The target was a DUF5659 domain-containing protein from Bacillaceae, or possibly one domain of it. Its binding site lay mainly on β-strands, bordered by helical and loop residues, and offered exposed backbone alongside nonpolar and charged side chains.

Target sequence: MSVNNIKNQLKTLCYYNNCEITHTFSKDGHPFLKVCCLKNTKTLQVTFVACQTIEYYEDVTKAASIIEKLINE

The binder was a nanobody (VHH), which began as: EVQLVESGGGLVQPGGSLRLSCAASGFPISYYFMSWVRQAPGKGLEWIGRIIGSVNILYNPSLESLVTISRDNSKNTLYLQMNSLRAEDTATYYCARINGGRGGTPNLSNMDVWGQGTTVTVSS

The predicted pose of the binder on its target:
Amino acid sequence: MSVNNIKNQLKTLCYYNNCEITHTFSKDGHPFLKVCCLKNTKTLQVTFVACQTIEYYEDVTKAASIIEKLINE
Amino acid sequence: EVQLVESGGGLVQPGGSLRLSCAASGFPISYYFMSWVRQAPGKGLEWIGRIIGSVNILYNPSLESLVTISRDNSKNTLYLQMNSLRAEDTATYYCARINGGRGGTPNLSNMDVWGQGTTVTVSS
């Protein structure tokens, strides 16, 4: 999945800006990351499915780049 | 069985370099935040840094100029490169797997699997 496609998906999450919409990114055919945008913010919450560790990103471009590298490596 | 085994410790002169390895078994390292921690003799644990993926690394700011964390997913192995070593870097070095918690500096209580450690001695 390209970084531009990921960026557009993340922008869609922040457009709705309510963690009721979650996008799942897969790695090697398995759920790997879940992403939502926190209500009334531009903050993305990224949850790593295996370990349940949570990361926060304020910048969609940076988040998309990091996600692209994680899922494609 | 989930296991972490550190290796590569030993005696090194001040100013020298050393690369430590942490071989993981029983889980794929690529899915977890992994961390390096050290303990100098008679002192508490000091967090060195953590990695997720190949390029998302956060270091303890006091150590960032001295260390580099990397990993090799094909070998399921985590690495710690240390340069310009000083006597105060003498410690037992551990790798640990992180489970739960939030991004940023990890809480030691979220490190659910530890290796037995490898000892580095910096002495002239």

Every structure and binding outcome described here came from computation, and none was measured. Numbering is sequential along each chain and follows no antibody scheme.

In the starting model, CDR1 residues Y31, Y32 and F33 lay against the target, with F33 covering target F48, T53 and E55. Binder R50 and R71 formed salt bridges with target E55 and E73, respectively. In CDR3, G100 made a main-chain hydrogen bond with target C51, while G101 and G103 did the same with target I54. This design served as the current lead until a candidate beat it.

The first candidate, R102->K, was predicted to leave binding about the same. Lysine rested against target Y56 as the CDR3 arginine had, probably because both offer an aromatic ring a long aliphatic stem and a positive charge. Arginine was retained.

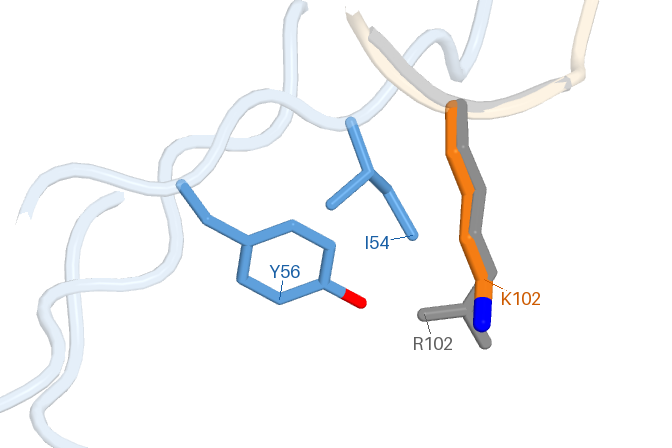
Binder R102->K beside target I54 and Y56, with the old side chain in gray, the new one in orange and target residues in blue. Here and below, any dashes link polar atoms that lie close in one sampled model; the discussion ignores those that don't recur across predictions.

With S30->Q/G53->Y, predicted binding became far worse. Binder S30 had only grazed target K27 and F32, and binder G53 had done the same at target L70 and E73. The candidate could not be placed reliably, so its new contacts were unknown. A ring replacing glycine may have crowded CDR2, but neither substitution was tested alone.

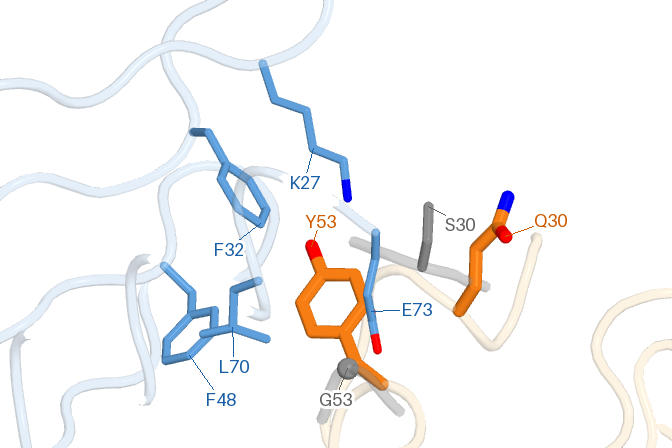
Binder G53->Y/S30->Q with target K27, F32, F48, L70 and E73.

F33->H/I98->V/G100->L gave a far poorer binder in the calculations, with no dependable model of the complex. Histidine made the ring over target F48 more polar, valine shortened a residue at the fringe of target C51 and T53, and leucine replaced a glycine hydrogen-bonded to that same pair. Any of these could have contributed.

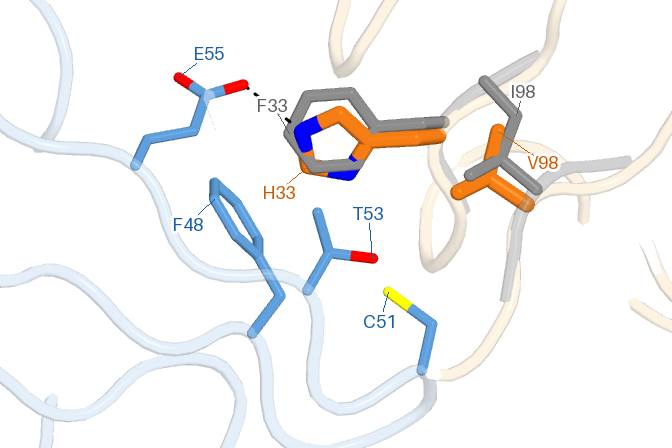
Binder F33->H/I98->V with target F48, C51, T53 and E55.

Assessed alone, G100->Y was predicted to underperform the current lead. Tyrosine kept the main-chain bond to target C51 and leaned on target Q52, while the bond to target T53 passed to binder G101. These contacts did not explain the decline.

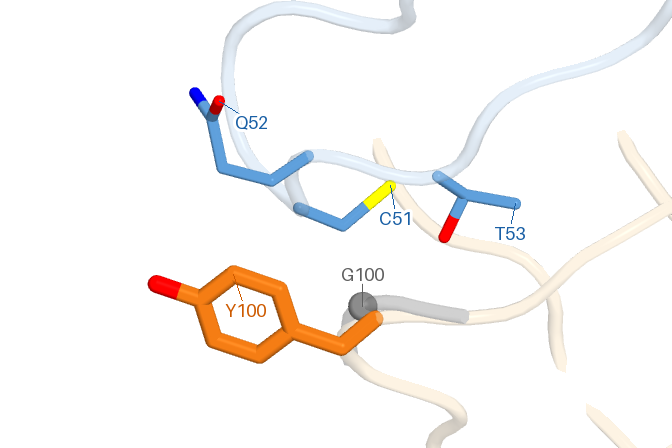
Binder G100->Y near target C51, Q52 and T53.

Carrying V55->E/R102->N/G103->Y, the nanobody was expected to attach far less firmly, and no trustworthy arrangement emerged. Binder V55 had skimmed target K69, R102 had rested on target Y56, and G103 had paired with the backbone of target I54. Changing adjacent CDR3 residues may have disturbed that pairing, though the new charge in CDR2 could also have mattered.

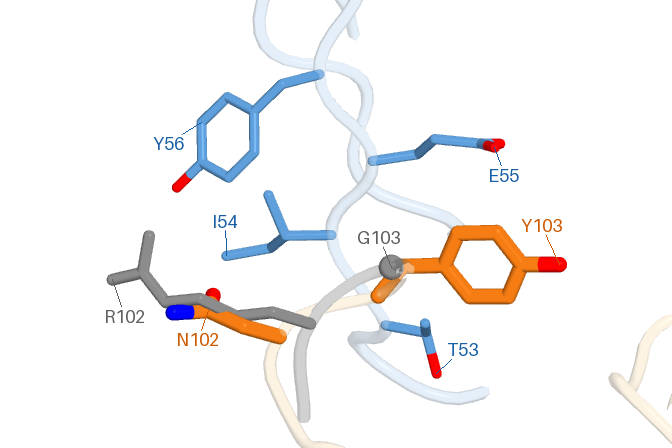
Binder G103->Y/R102->N with target T53, I54, E55 and Y56.

For N99->D/R102->S, the prediction was a large loss of binding. Binder N99 had made glancing contact with target A50, C51 and T53. Aspartate brought a charge to that uncharged patch, and serine removed the long side chain lying on target Y56. With the bound geometry unresolved, either remained a possible cause.

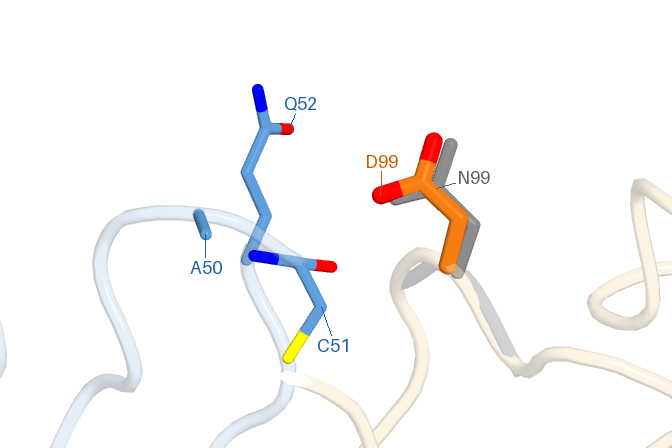
Binder N99->D near target A50, C51 and Q52.

When it came to Y31->F, modelled binding improved. The CDR1 ring kept its contacts with target K27 and F32 and also reached target H30. Since only a hydroxyl was removed, this spot seemed to prefer a plain ring, which is easier to bury away from water. The candidate became the current lead, and F31 was carried forward.

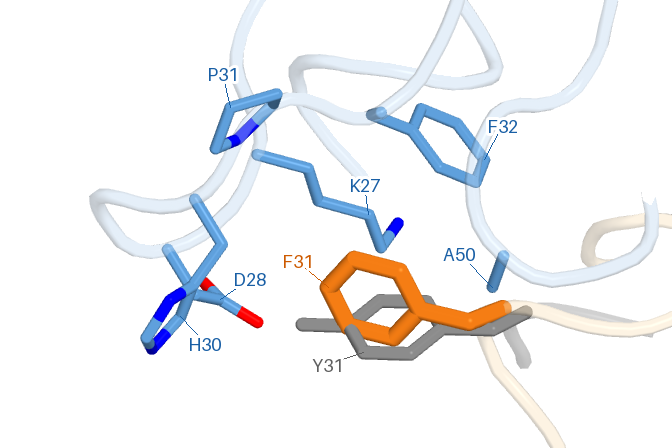
Binder Y31->F among target K27, D28, H30, P31 and F32.

G100->R made no appreciable difference to predicted binding and was not adopted. Arginine preserved the main-chain bond to target C51 and hydrogen-bonded to target Q52. Binder G101 took over the bond to target T53, and binder R102 shifted from target Y56 to I54. Position 100 apparently accommodated a flexible side chain more readily than the rigid tyrosine ring.

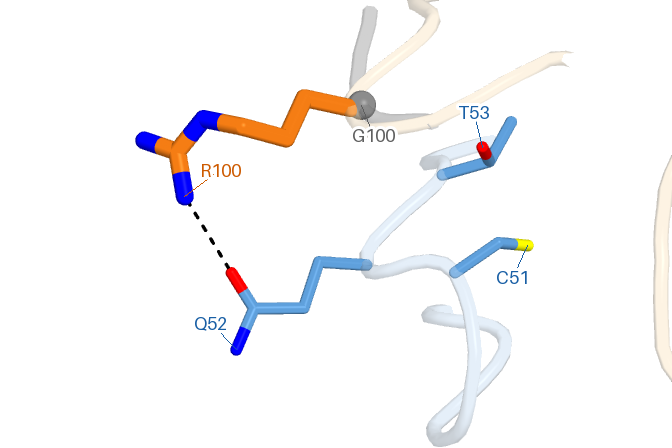
Binder G100->R near target C51, Q52 and T53.

On assessment, R102->Q was predicted to perform like the current lead, which stayed in place. Neutral glutamine lay against target Y56 as arginine had, suggesting that this contact did not need a positive charge.

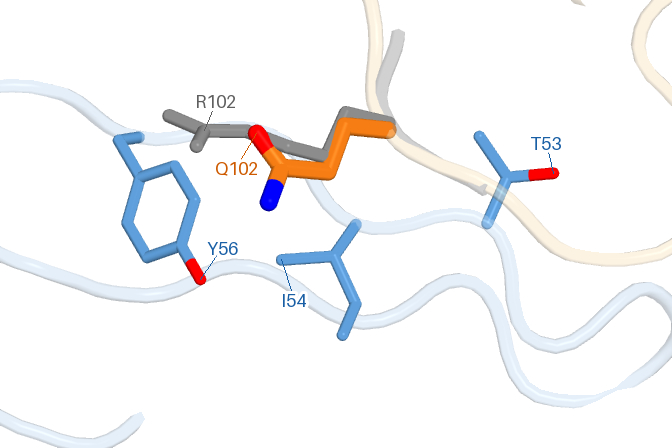
Binder R102->Q beside target T53, I54 and Y56.

Bearing G103->H, the binder was expected to hold the target less firmly. Histidine retained the backbone bond with target I54, added a hydrogen bond to target E55 and settled against target Y56, but binder R102 lost its own contact with that ring. The new side chain may have displaced its neighbour, or strained a loop conformation that suited glycine.

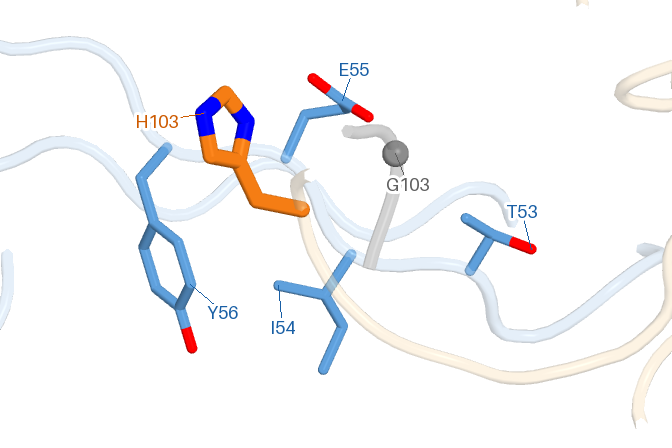
Binder G103->H with target T53, I54, E55 and Y56.

The prediction for Y32->F was essentially unchanged binding. Either ring covered target A50 and C51, so the hydroxyl appeared to matter little here, in contrast to binder position 31. The current lead kept its tyrosine.

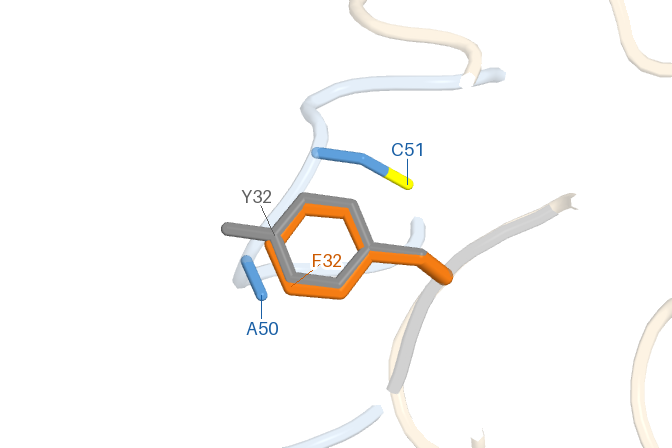
Binder Y32->F beside target A50 and C51.

With F33->Y/G53->R/N99->L, computed binding fell steeply, and the complex could not be modelled with confidence. Tyrosine added a hydroxyl to the ring over target F48, arginine put bulk and charge near target L70, and leucine replaced an amide near target C51. Both candidates that enlarged binder G53 had fared badly, hinting at limited room, but both carried other substitutions.

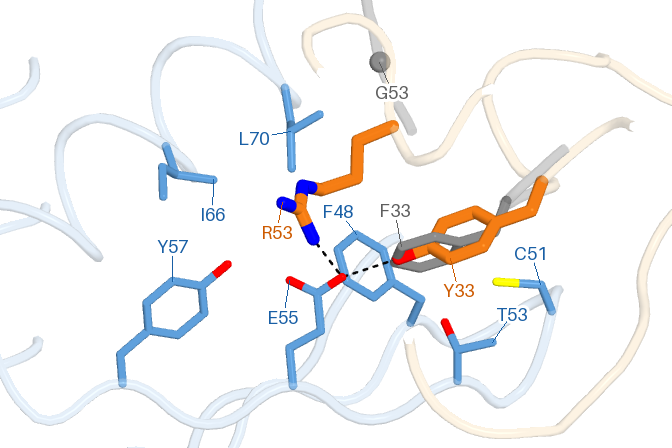
Binder F33->Y/G53->R with target F48, T53, E55, Y57, I66 and L70.

F33->I yielded a weaker predicted binder. Isoleucine still touched target F48 and T53 but no longer reached target E55, and a new backbone hydrogen bond between binder S30 and target K27 did not compensate. The broad phenyl ring probably spanned this strand surface better than a shorter, branched side chain.

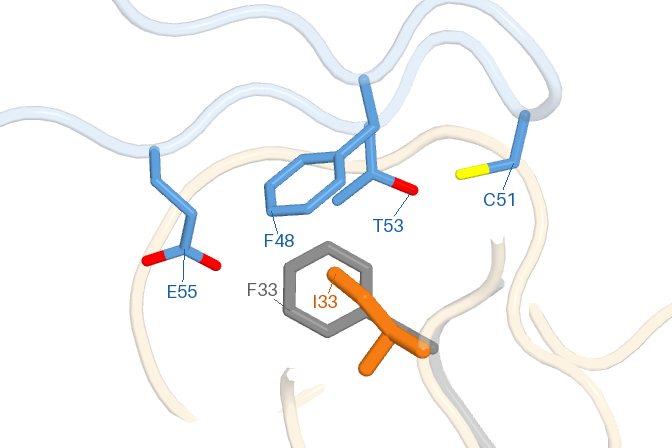
Binder F33->I with target F48, C51, T53 and E55.

The candidate F31->V/Y32->K/I52->W fell far short of the current lead in the calculations and had no credible placement on the target. It removed the ring lying against target K27, H30 and F32, exchanged the ring on target A50 and C51 for a charged chain, and added considerable bulk beside target F48. Lost aromatic contact and crowding were both plausible, but could not be separated.

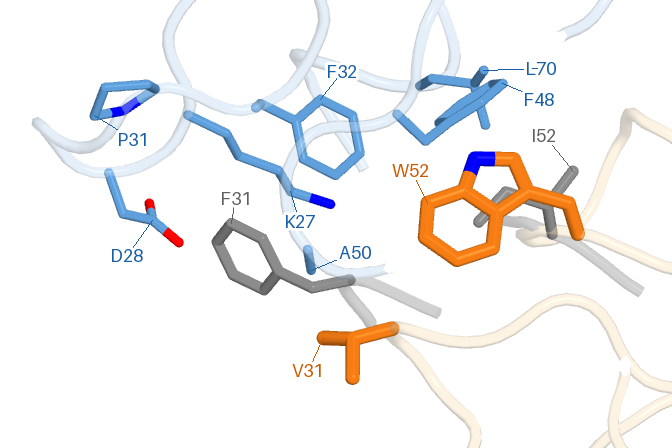
Binder F31->V/I52->W with target K27, F32, F48, A50 and L70.

Carrying F31->Y/N99->D, the nanobody was predicted to attach less firmly. The restored tyrosine hydrogen-bonded to target D28 and touched target F32 and A50, but left target K27 and H30. Binder D99 moved against target C51. The decline agreed with the earlier preference for F31, although the cost of desolvating aspartate may have added to it.

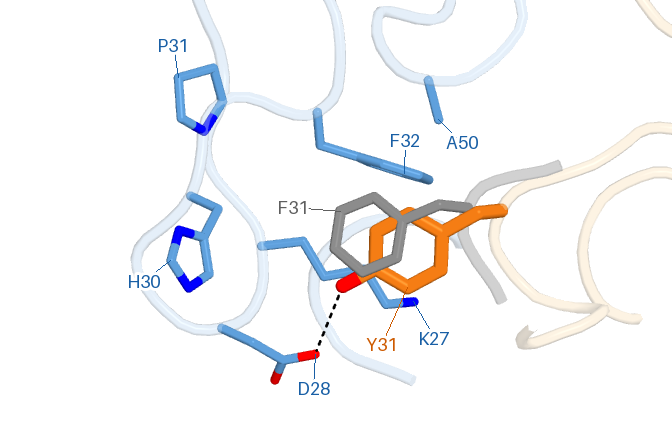
Binder F31->Y among target K27, D28, H30, F32 and A50.

For S30->D, the calculations indicated no real change in binding, and serine stayed. Where serine had only brushed the surface, aspartate formed a salt bridge with target K27 but also approached the negative charge of target D28. Attraction and repulsion may have cancelled.

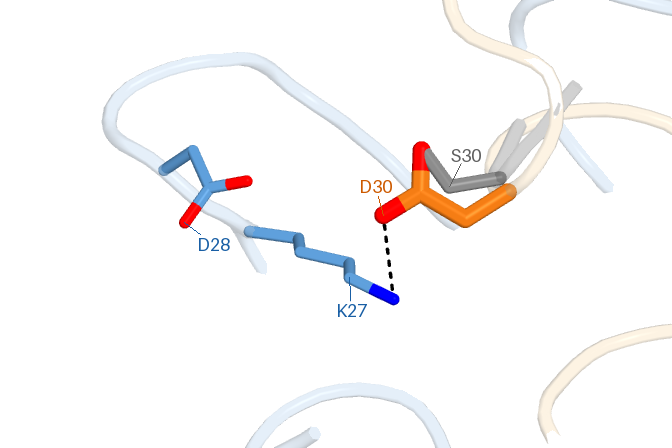
Binder S30->D beside target K27 and D28.

In the case of S30->I/R50->N/S54->N, predicted binding worsened. Binder I30 leaned on target K27, but N50 lost the salt bridge to target E55 and found no stable partner, and N54 kept only the backbone hydrogen bond to target E73. Elsewhere, binder N56 and G104 gained hydrogen bonds to target Y57 and E55, respectively, while binder F31 lost target H30. The missing salt bridge was a likely contributor, though it was never removed alone.

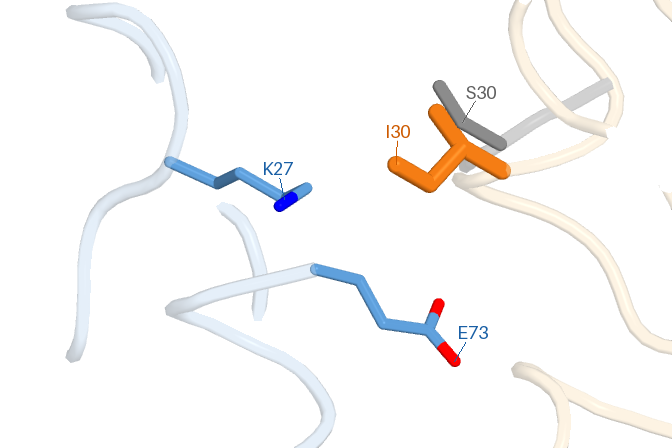
Binder S30->I with target K27 and E73.

G100->R/G101->M/R102->I produced a better predicted binder. The main-chain bonds to target C51 and I54 survived, now with side-chain contacts alongside them. Binder R100 lay along target Q52 and hydrogen-bonded to it, M101 covered target T53 and made a backbone hydrogen bond to it, and I102 took arginine's place on target Y56. Because G100->R alone had been neutral, the gain probably involved M101, I102 or the combination, perhaps through nonpolar groups sheltering the backbone bonds from water. All three substitutions entered the current lead.

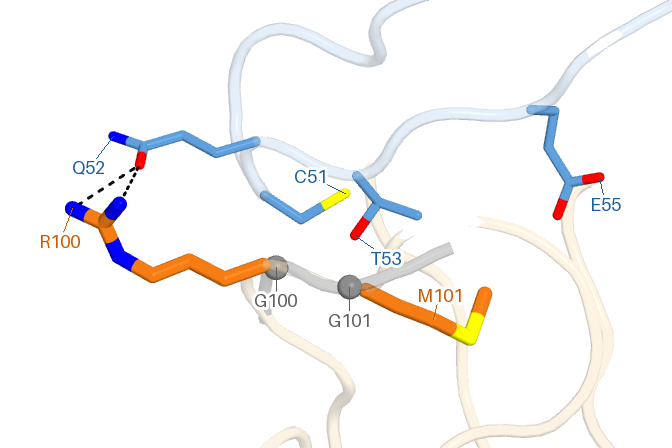
Binder G101->M/G100->R with target C51, Q52, T53 and E55.

Assessed on that background, I52->M/N99->L was predicted to outperform the current lead, and both were kept. Binder I52 had rested on target F48 alone, whereas the longer, more flexible methionine also reached target F32 and L70. Binder L99 turned a glancing contact into close packing against target C51. In addition, binder F33 met target C51, binder V55 met target K69, and binder N56 hydrogen-bonded to target E55. Fuller coverage of nonpolar surface was a reasonable explanation, but neither substitution could be credited separately.

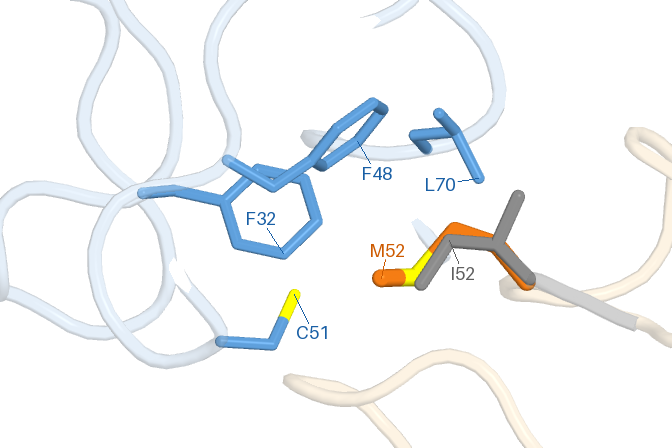
Binder I52->M among target F32, F48, C51 and L70.

This candidate was the best overall. It carried Y31->F/I52->M/N99->L/G100->R/G101->M/R102->I, had a confidently modelled interface and was predicted to bind far better than the starting design.

Final sequence: EVQLVESGGGLVQPGGSLRLSCAASGFPISFYFMSWVRQAPGKGLEWIGRIMGSVNILYNPSLESLVTISRDNSKNTLYLQMNSLRAEDTATYYCARILRMIGGTPNLSNMDVWGQGTTVTVSS

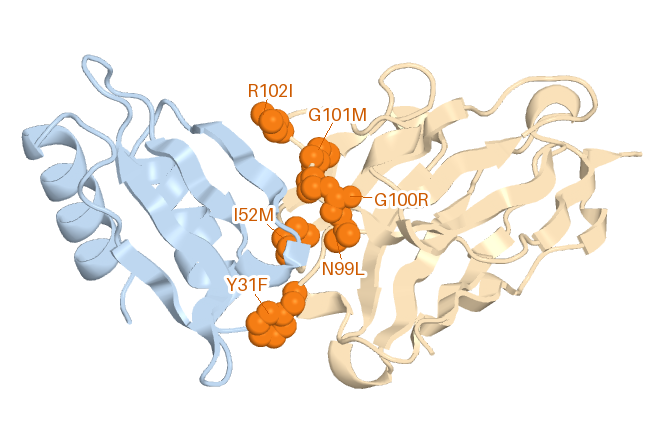
The whole final complex, with the target in pale blue, the binder in pale orange and side chains that differ from the start as orange spheres.

Taken together, the predictions favored a binder that paired its CDR3 backbone with target C51 and I54 and covered the neighbouring surface. In that loop they favored nonpolar L99 and M101, a flexible R100 beside target Q52, and glycine at 103, with position 102 able to lie on target Y56 whether charged or not. Elsewhere on the binder they favored phenylalanine at 31 and 33, either tyrosine or phenylalanine at 32, and methionine at 52 to reach target F32, F48 and L70. The support for M52, L99 and the residues at 100 to 102 came from combinations. Binder R50 and N56 supplied polar partners for target E55, as binder S54 did for target E73.

The predictions disfavored tyrosine at binder position 100, histidine at 103 and isoleucine at 33. Less certainly, because other substitutions came with them, they argued against enlarging binder G53, placing aspartate at 99 or giving up the R50 salt bridge. Extra polar contacts did not by themselves ensure a gain, and the candidates with improved predicted binding all extended side-chain packing while preserving the backbone pairing.